The starting design is a nanobody directed at a bacterial carrier domain-containing protein. It sits against a largely helical patch of the target and the adjoining loops, using CDR2, CDR3 and part of its framework. Every structure and every effect on binding described here is computed, and none is measured.

Target sequence: MNEKLRNIFASVLDIPLEEVTDELAYGQHDKWDSMSHMMLIADIESNFDIMIDTDDIIDMSSFAKAQEIVAKYESE

Starting nanobody: QLQLVESGGGLVQAGGSMRLSCAASGTIADATVGWHRQAPGKQRELVAKIYGGRIMVDDSVKGRFTISRDNTKNTVYLQMNSLKVEDTAVYYCAAISYEDIPKLYWGQGTQVTVSS

Here is the predicted structure of the unmutated complex.
């Protein structure tokens, strides 16, 4: 789960895997902006076969948060 | 800032159809817009969303509900067909705006009641 999600982040944001840390955050990293955020959401939804709610789209402000959110949808 | 107003709800017989409208006070062409519903005693759930040309619909309403957008009217529609009693809920429109930071906006809701 964490490794699959790390690969999505690295690919969509076009950054090295080692830069995808728990502290990687929207608005703090040059490559994570509004455009790439929506690309992340779409790629996550496709790869995990889930539909992320609007509240969770807003709350996905870091890689750490992304892991928590995706785990929620996979457990249900 | 962004205001959303739902309309089109009401009473309908099971098997019937209804179209909900969500009118926005500004452009939603680049927004994520979703329709949610909340039945009495239940948690609010997302039933459909649209972003750009991408549409997603919850499995429970797939084939019955269709979401669409008219950018010239800043309006998103939810076409509901083959309605069931369990579709009875308050339906809410929500939009995510990507100005400086992502912001979530909610409408006031419109009641849909499906009678048997």
């Amino acid at each position: 789960m964490n490794e699959k999600l790390r690969n999505i982040f690295a690919s969509v944001l076009d950054i090295p895997l080692e830069e995808v840390t728990d502290e990687l955050a929207y608005g703090q990293h040059d490559k994570w902006d509004s455009m790439s955020h929506m690309m992340l959401i779409a790629d996550i939804e496709s790869n995990f076969d889930i539909m992320i709610d609007t509240d969770d789209i807003i709350d996905m402000s870091s890689f750490a948060k992304a892991q928590e959110i995706v785990a929620k949808y996979e457990s249900e | 800032q962004l205001q959303l107003v739902e309309s089109g709800g009401g009473l309908v017989q099971a098997g019937g159809s209804m179209r909900l409208s969500c009118a926005a006070s500004g452009t939603i062409a680049d927004a994520t817009v979703g329709w949610h519903r909340q039945a009495p005693g239940k948690q609010r759930e997302l039933v459909a969303k649209i972003y750009g040309g991408r549409i997603m619909v919850d499995d429970s309403v797939k084939g019955r509900f269709t979401i669409s957008r008219d950018n010239t009217k800043n309006t998103v529609y939810l076409q509901m067909n083959s309605l069931k009693v369990e579709d009875t809920a308050v339906y809410y429109c929500a939009a995510i705006s990507y100005e400086d930071i992502p912001k979530l906006y909610w409408g006031q809701g419109t009641q849909v009641t499906v009678s048997s």

Residues are numbered sequentially along each chain, not by an antibody scheme. The binder's CDR2 gathers around target Glu45 and Met51, while its framework residues His36 and Leu46 meet the target stretch from Met51 to Thr54. CDR3 covers target Thr54, Ile57 and Ile58 and reaches across to Ser34, Met38 and Tyr26. Each step alters the best design so far, called the parent, and is compared with it.

The first step puts valine in place of Lys49 in the binder's CDR2. The lysine forms a salt bridge with target Glu45 and a hydrogen bond to the backbone of target Ile52. The variant is predicted to bind worse. It has no reliably modelled pose, but a short hydrocarbon side chain can make neither polar interaction, which probably accounts for the loss.

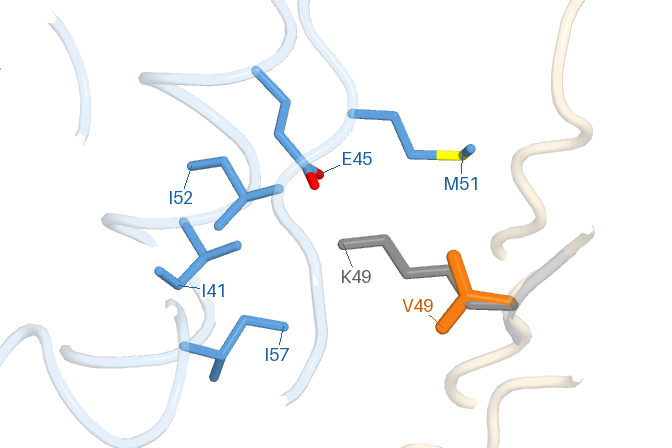
Valine (orange) in place of binder Lys49 (gray) is laid onto the parent's pose, with target residues including Glu45 and Ile52 in blue. In every panel, a dashed line is a polar contact in that particular model; some don't hold up in repeat predictions, and the text doesn't count them.

Next comes valine in place of Met56, a CDR2 residue that lies against target Glu45 and Met51. Predicted binding is worse. The model cannot place this variant with any certainty, though valine may simply be too short to cover the surface that methionine reaches.

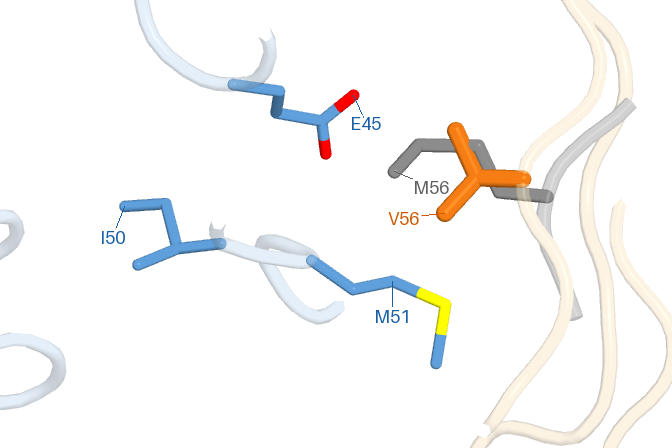
Valine in place of binder Met56 is shown with target Glu45, Ile50 and Met51.

At the base of CDR3, the third step tries leucine in place of Ala94, which only grazes target Thr54. This design is also expected to bind worse than the parent. No dependable pose emerges, so it is only a guess that the larger side chain crowds its neighbours.

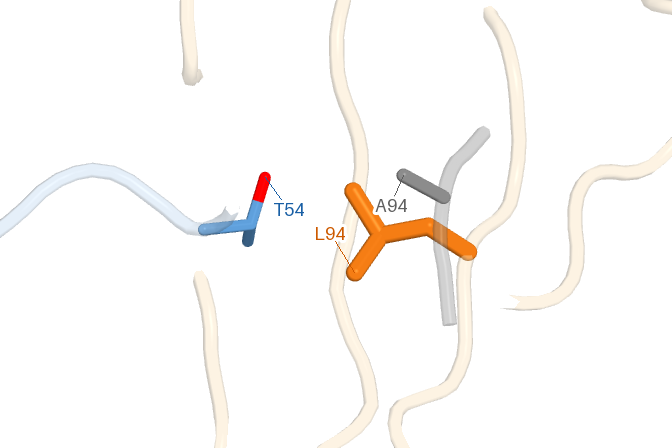
Leucine in place of binder Ala94 appears beside target Thr54.

Phenylalanine in place of Tyr51 removes the hydroxyl from a CDR2 ring that rests on target Met38. Predicted binding is about the same, and the parent is kept. The new ring still rests on Met38, suggesting that the hydroxyl contributes little.

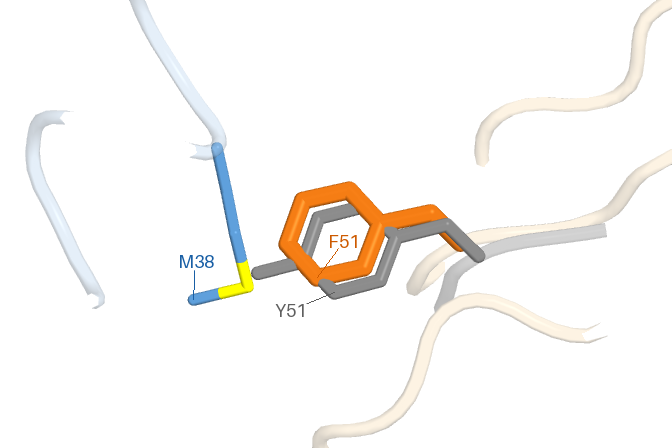
Phenylalanine in place of binder Tyr51 is drawn with target Met38.

The fifth step sets tryptophan in place of Lys49, the binder's partner for target Glu45 and the Ile52 backbone. The variant is predicted to bind far worse, and its position on the target is uncertain. Tryptophan, like valine, lacks the positive charge, and its bulk probably adds a problem of fit.

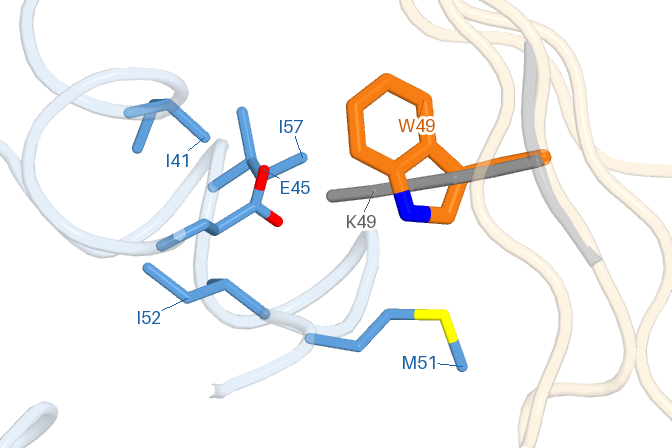
Tryptophan in place of binder Lys49 is overlaid on the parent's pose near target Glu45, Met51 and Ile52.

Arginine in place of Leu104 changes a CDR3 residue that leans on target Asp55. The computed result is worse binding, with no trustworthy pose to inspect. An arginine near an aspartate might form a salt bridge, but only if the geometry allows, and leucine's compact nonpolar shape seems to be worth more here.

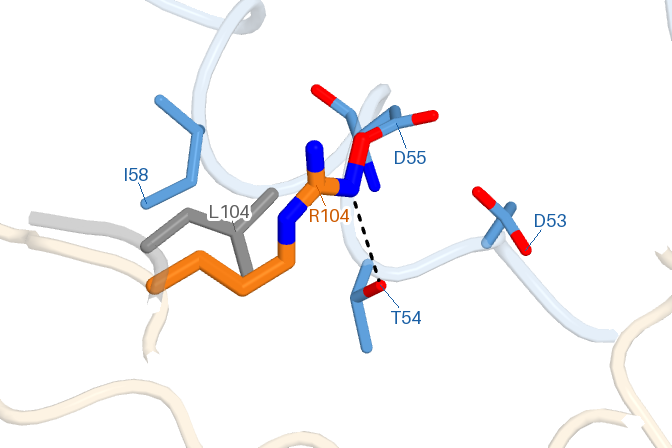
Arginine in place of binder Leu104 is shown with target Asp53, Thr54, Asp55 and Ile58.

The seventh step introduces tyrosine in place of Val57, a CDR2 residue that just brushes target Met51. The prediction hardly moves. Tyrosine makes the same glancing contact, while binder Asp58 loses its own contact with Met51, so the added bulk appears to bury no useful surface.

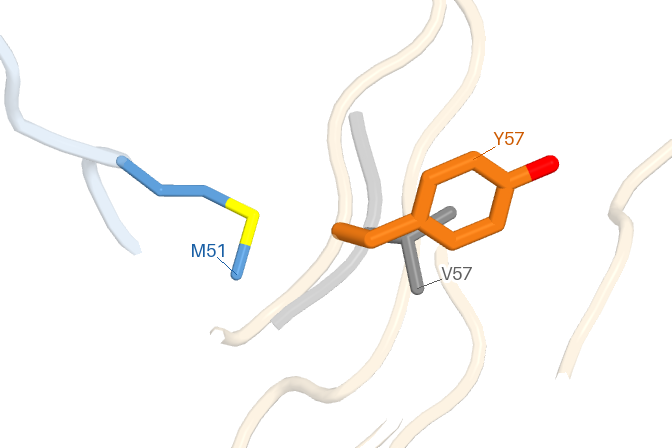
Tyrosine in place of binder Val57 is pictured with target Met51.

Leucine in place of Val57 alters the same binder position at the edge of target Met51. Again the variant is predicted to bind about as well as the parent. Leucine only skims Met51, and a new salt bridge elsewhere, from binder Arg44 to target Asp55, brings no evident benefit. Position 57 looks peripheral, and neither replacement is kept.

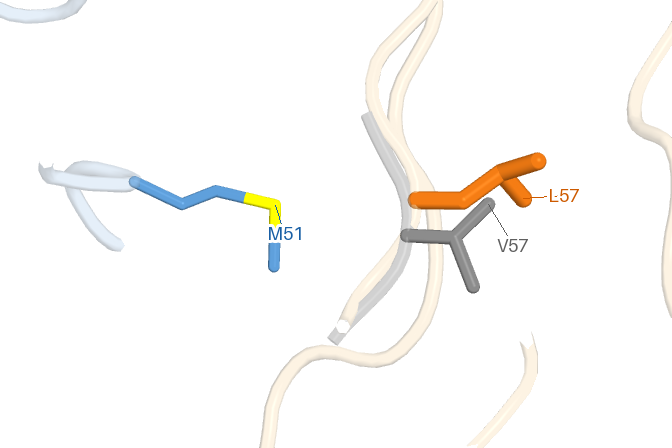
Leucine in place of binder Val57 is seen alongside target Met51.

The ninth step places isoleucine in place of Tyr51, the binder ring lying on target Met38. Expected binding is essentially unchanged, so the parent stands. Isoleucine touches target Met38 and Ile41, but binder Arg54 loses its salt bridge to target Glu45, and binder Leu46 and Asp58 part from target Asp53 and Met51, respectively. These changes may offset one another, or each may matter little.

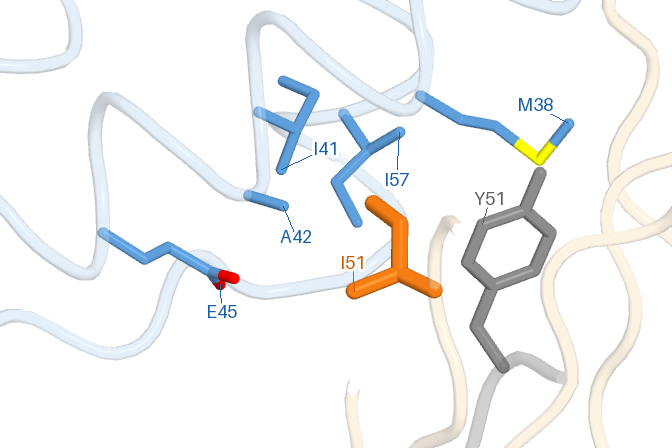
Isoleucine in place of binder Tyr51 is shown among target Met38, Ile41, Ala42 and Glu45.

In CDR3, aspartate in place of Tyr98 exchanges a ring that contacts target Ser34 and Met38 for a small acid. The variant comes out level with the parent in predicted binding and is not carried forward. The aspartate forms a hydrogen bond to Ser34, and binder Ile96 now reaches Met38, which together may make up for the missing ring.

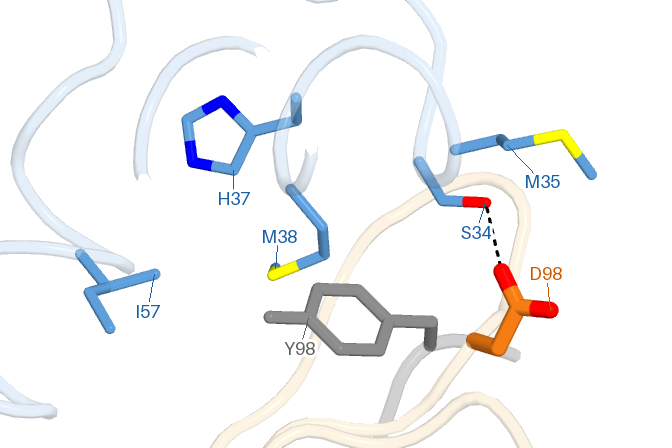
Aspartate in place of binder Tyr98 appears with target Ser34, His37 and Met38.

The eleventh step tries aspartate in place of Tyr51, the binder's contact with target Met38. Predicted binding stays much the same, and the parent is retained. The new carboxylate lies close to the like charge of target Glu45. That even this is tolerated suggests the ring's contact with Met38 is worth little overall.

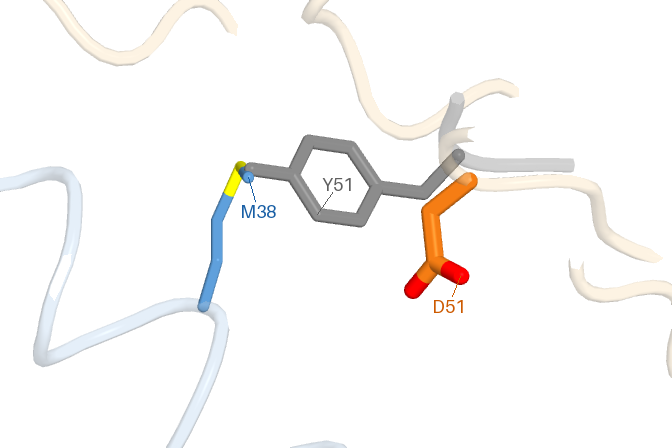
Aspartate in place of binder Tyr51 is drawn beside target Met38.

Methionine in place of Ile96 changes the CDR3 residue that sits against target Thr54, Ile57 and Ile58. This variant is predicted to bind far worse, and the model finds no convincing arrangement for it. Both side chains are hydrophobic, so the likely difficulty is shape: methionine is longer, more flexible and unbranched.

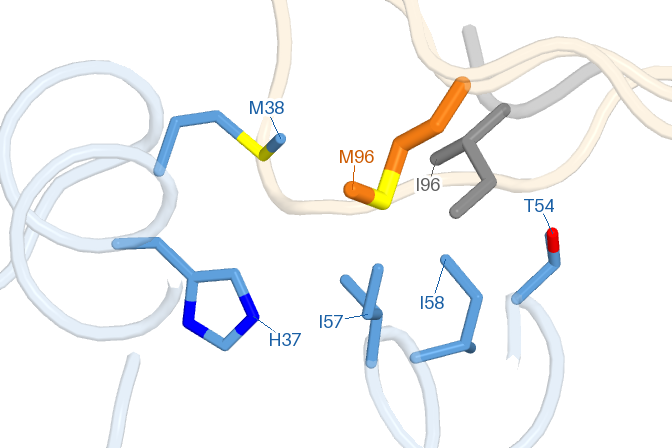
Methionine in place of binder Ile96 is shown with target Met38, Thr54, Ile57 and Ile58.

The thirteenth step puts valine in place of Ile96, at the same binder contact with target Thr54, Ile57 and Ile58. The design is predicted to bind better and becomes the parent. Valine keeps the contacts with Thr54 and Ile58, though not Ile57. It shares isoleucine's branching next to the backbone but is a carbon smaller, and together with the methionine result this suggests a tight space that suits a compact side chain.

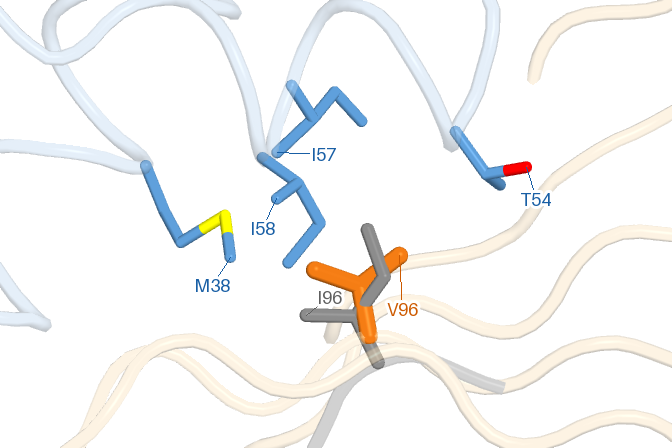
Valine in place of binder Ile96 is shown with target Met38, Thr54, Ile57 and Ile58.

On this new parent, valine in place of Met56 is tried again, removing the binder methionine that lies along target Glu45 and Met51. Predicted binding is far worse, and no pose can be trusted. The need for a longer side chain at position 56 apparently persists with Val96 present.

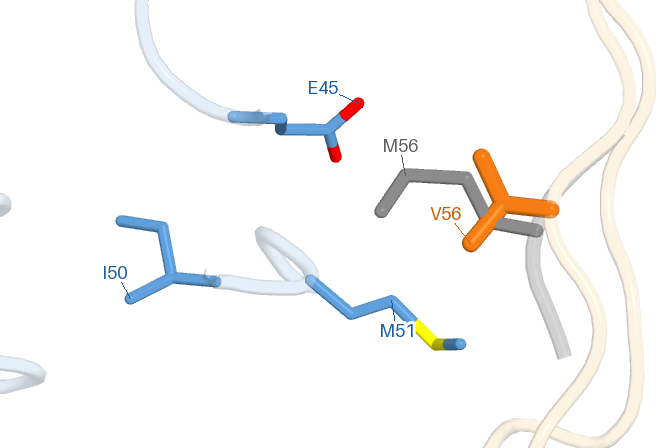
Valine in place of binder Met56 is pictured near target Glu45, Ile50 and Met51.

The fifteenth step combines glutamine in place of Asp30 in CDR1 with proline in place of Ile101 in CDR3. Neither old residue has a lasting contact with the target. The pair is predicted to bind far better, and both replacements pass into the parent. Gln30 still makes no steady contact, whereas Pro101 settles against target Tyr26. Binder Asp100 gains a hydrogen bond to that tyrosine and binder Pro102 meets target His37, while binder Val96 and Tyr98 let go of target Ile58 and Ser34, respectively. Adjacent prolines may stiffen the loop in a shape that fits the aromatic ring, but neither replacement is tested alone, so the credit cannot be assigned.

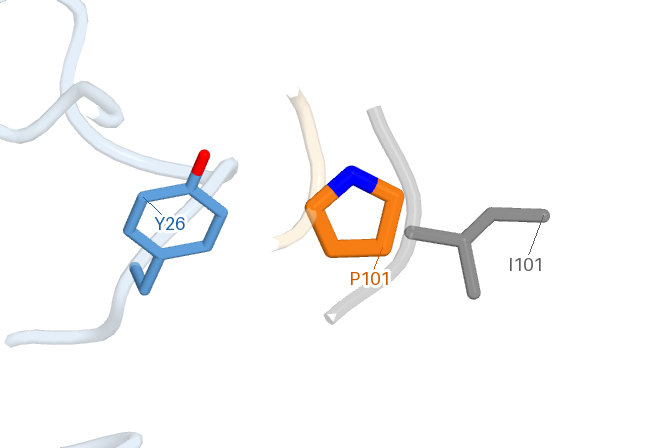
Proline in place of binder Ile101 is drawn with target Tyr26.

Another pair follows, with valine in place of Met56 and leucine in place of Asp100 in the binder. The methionine contacts target Glu45 and Met51, and the aspartate is hydrogen-bonded to target Tyr26. The computed outcome is far worse binding. Val56 reaches Met51 but not Glu45, and Leu100 trades the hydrogen bond for packing against target Tyr26 and Gly27. Binder Lys49 and Pro102 lose touch with target Met51 and His37, respectively, although binder Tyr98 regains target Ser34 and binder Glu99 adds a backbone hydrogen bond to Tyr26. Given its earlier showings alone, Val56 could explain the drop, which leaves the effect of Leu100 unknown.

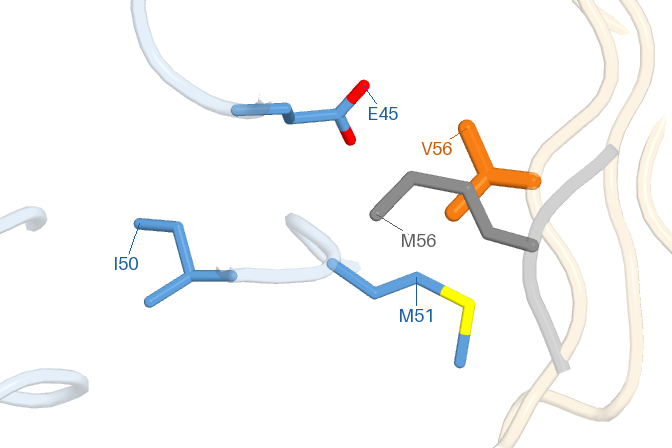
Valine in place of binder Met56 is seen with target Glu45, Ile50 and Met51.

The seventeenth step sets alanine in place of Tyr51, taking away the binder ring that rests on target Met38. The variant is predicted to bind better and takes over as parent. Alanine has no persistent target contact, so its own interactions do not explain the gain. Phenylalanine, isoleucine and aspartate are all neutral here in the starting design, and it may be that a much smaller side chain, or the altered CDR3 along with it, lets the surrounding interface sit more comfortably.

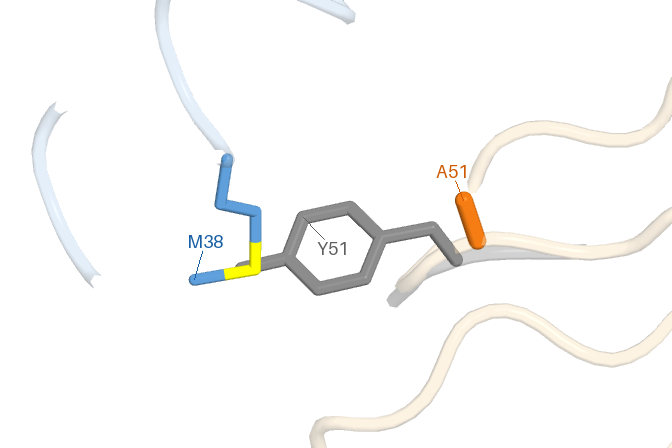
Alanine in place of binder Tyr51 appears with target Met38.

Asparagine in place of Gly34 in CDR1 is then paired with leucine in place of Tyr98 in CDR3. The glycine has no regular target contact, while the tyrosine by now makes a backbone hydrogen bond to target Ser34 and lies against target His37, Met38 and Ile57. This design is predicted to bind far worse and is set aside. Asn34 presses on target Thr54, and binder His36 loses both its hydrogen bond and its packing there. Leu98 contacts target Ser34, Met35 and Met38. Binder Thr32 leaves target Ile57, while binder Val96 and Pro102 pick up target Met38 and Ser34, respectively. Asparagine may be displacing His36, an idea consistent with the earlier tolerance of aspartate at position 98, but the effects of the two replacements cannot be separated.

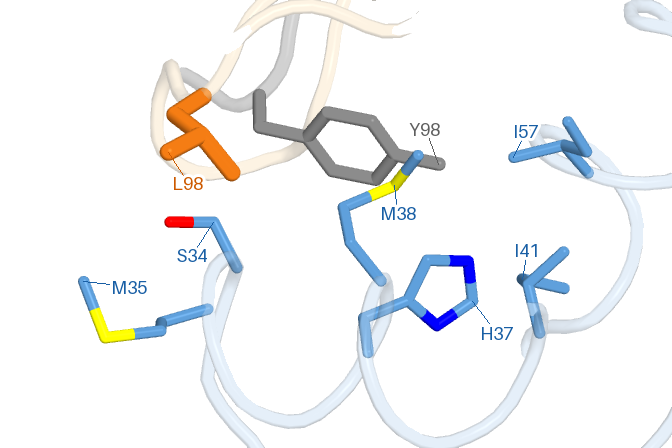
Leucine in place of binder Tyr98 is shown among target Ser34, Met35, His37, Met38 and Ile57.

The best design overall is the one from the seventeenth step, which carries Gln30, Ala51, Val96 and Pro101. It is predicted to bind far better than the starting nanobody, and its interface is modelled with confidence.

Final nanobody: QLQLVESGGGLVQAGGSMRLSCAASGTIAQATVGWHRQAPGKQRELVAKIAGGRIMVDDSVKGRFTISRDNTKNTVYLQMNSLKVEDTAVYYCAAVSYEDPPKLYWGQGTQVTVSS

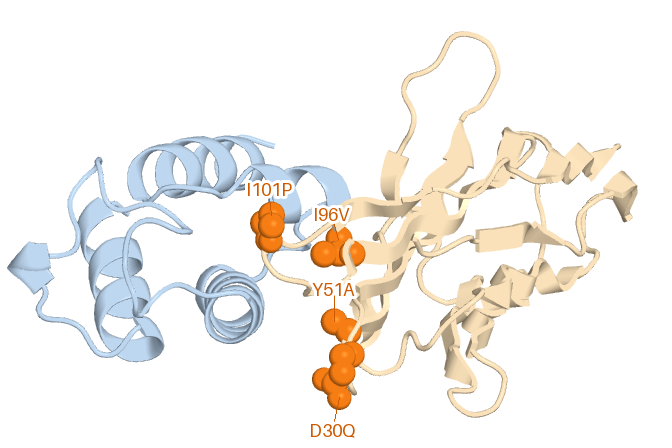
The whole final complex shows the target in pale blue and the binder in pale orange, with side chains that differ from the start as orange spheres.

Against this target, the predictions favor a binder that holds the region around target Glu45 and Met51 with long side chains. Binder Lys49 supplies a positive charge and a hydrogen bond to the target backbone, and Met56 supplies flexible nonpolar reach, with Arg54 and Leu46 alongside. Around target Thr54, Ile57 and Ile58, they favor a compact, branched valine at binder position 96 and leucine at 104, next to the hydrogen bonds of binder His36. The best design also meets target Tyr26 and His37 with a CDR3 tip of Asp100, Pro101 and Pro102, supported by Tyr98, although Pro101 is only ever assessed together with Gln30.

Binder position 51 fares best as alanine, and position 57 gains nothing from a larger residue. The predictions argue against hydrophobic substitutes for Lys49, shortening Met56 to valine, leucine at 94, methionine at 96, arginine at 104, and the combination of asparagine at 34 with leucine at 98. They favor keeping the polar anchors and matching each side chain to the space available, even where that means a smaller residue that touches less of the target.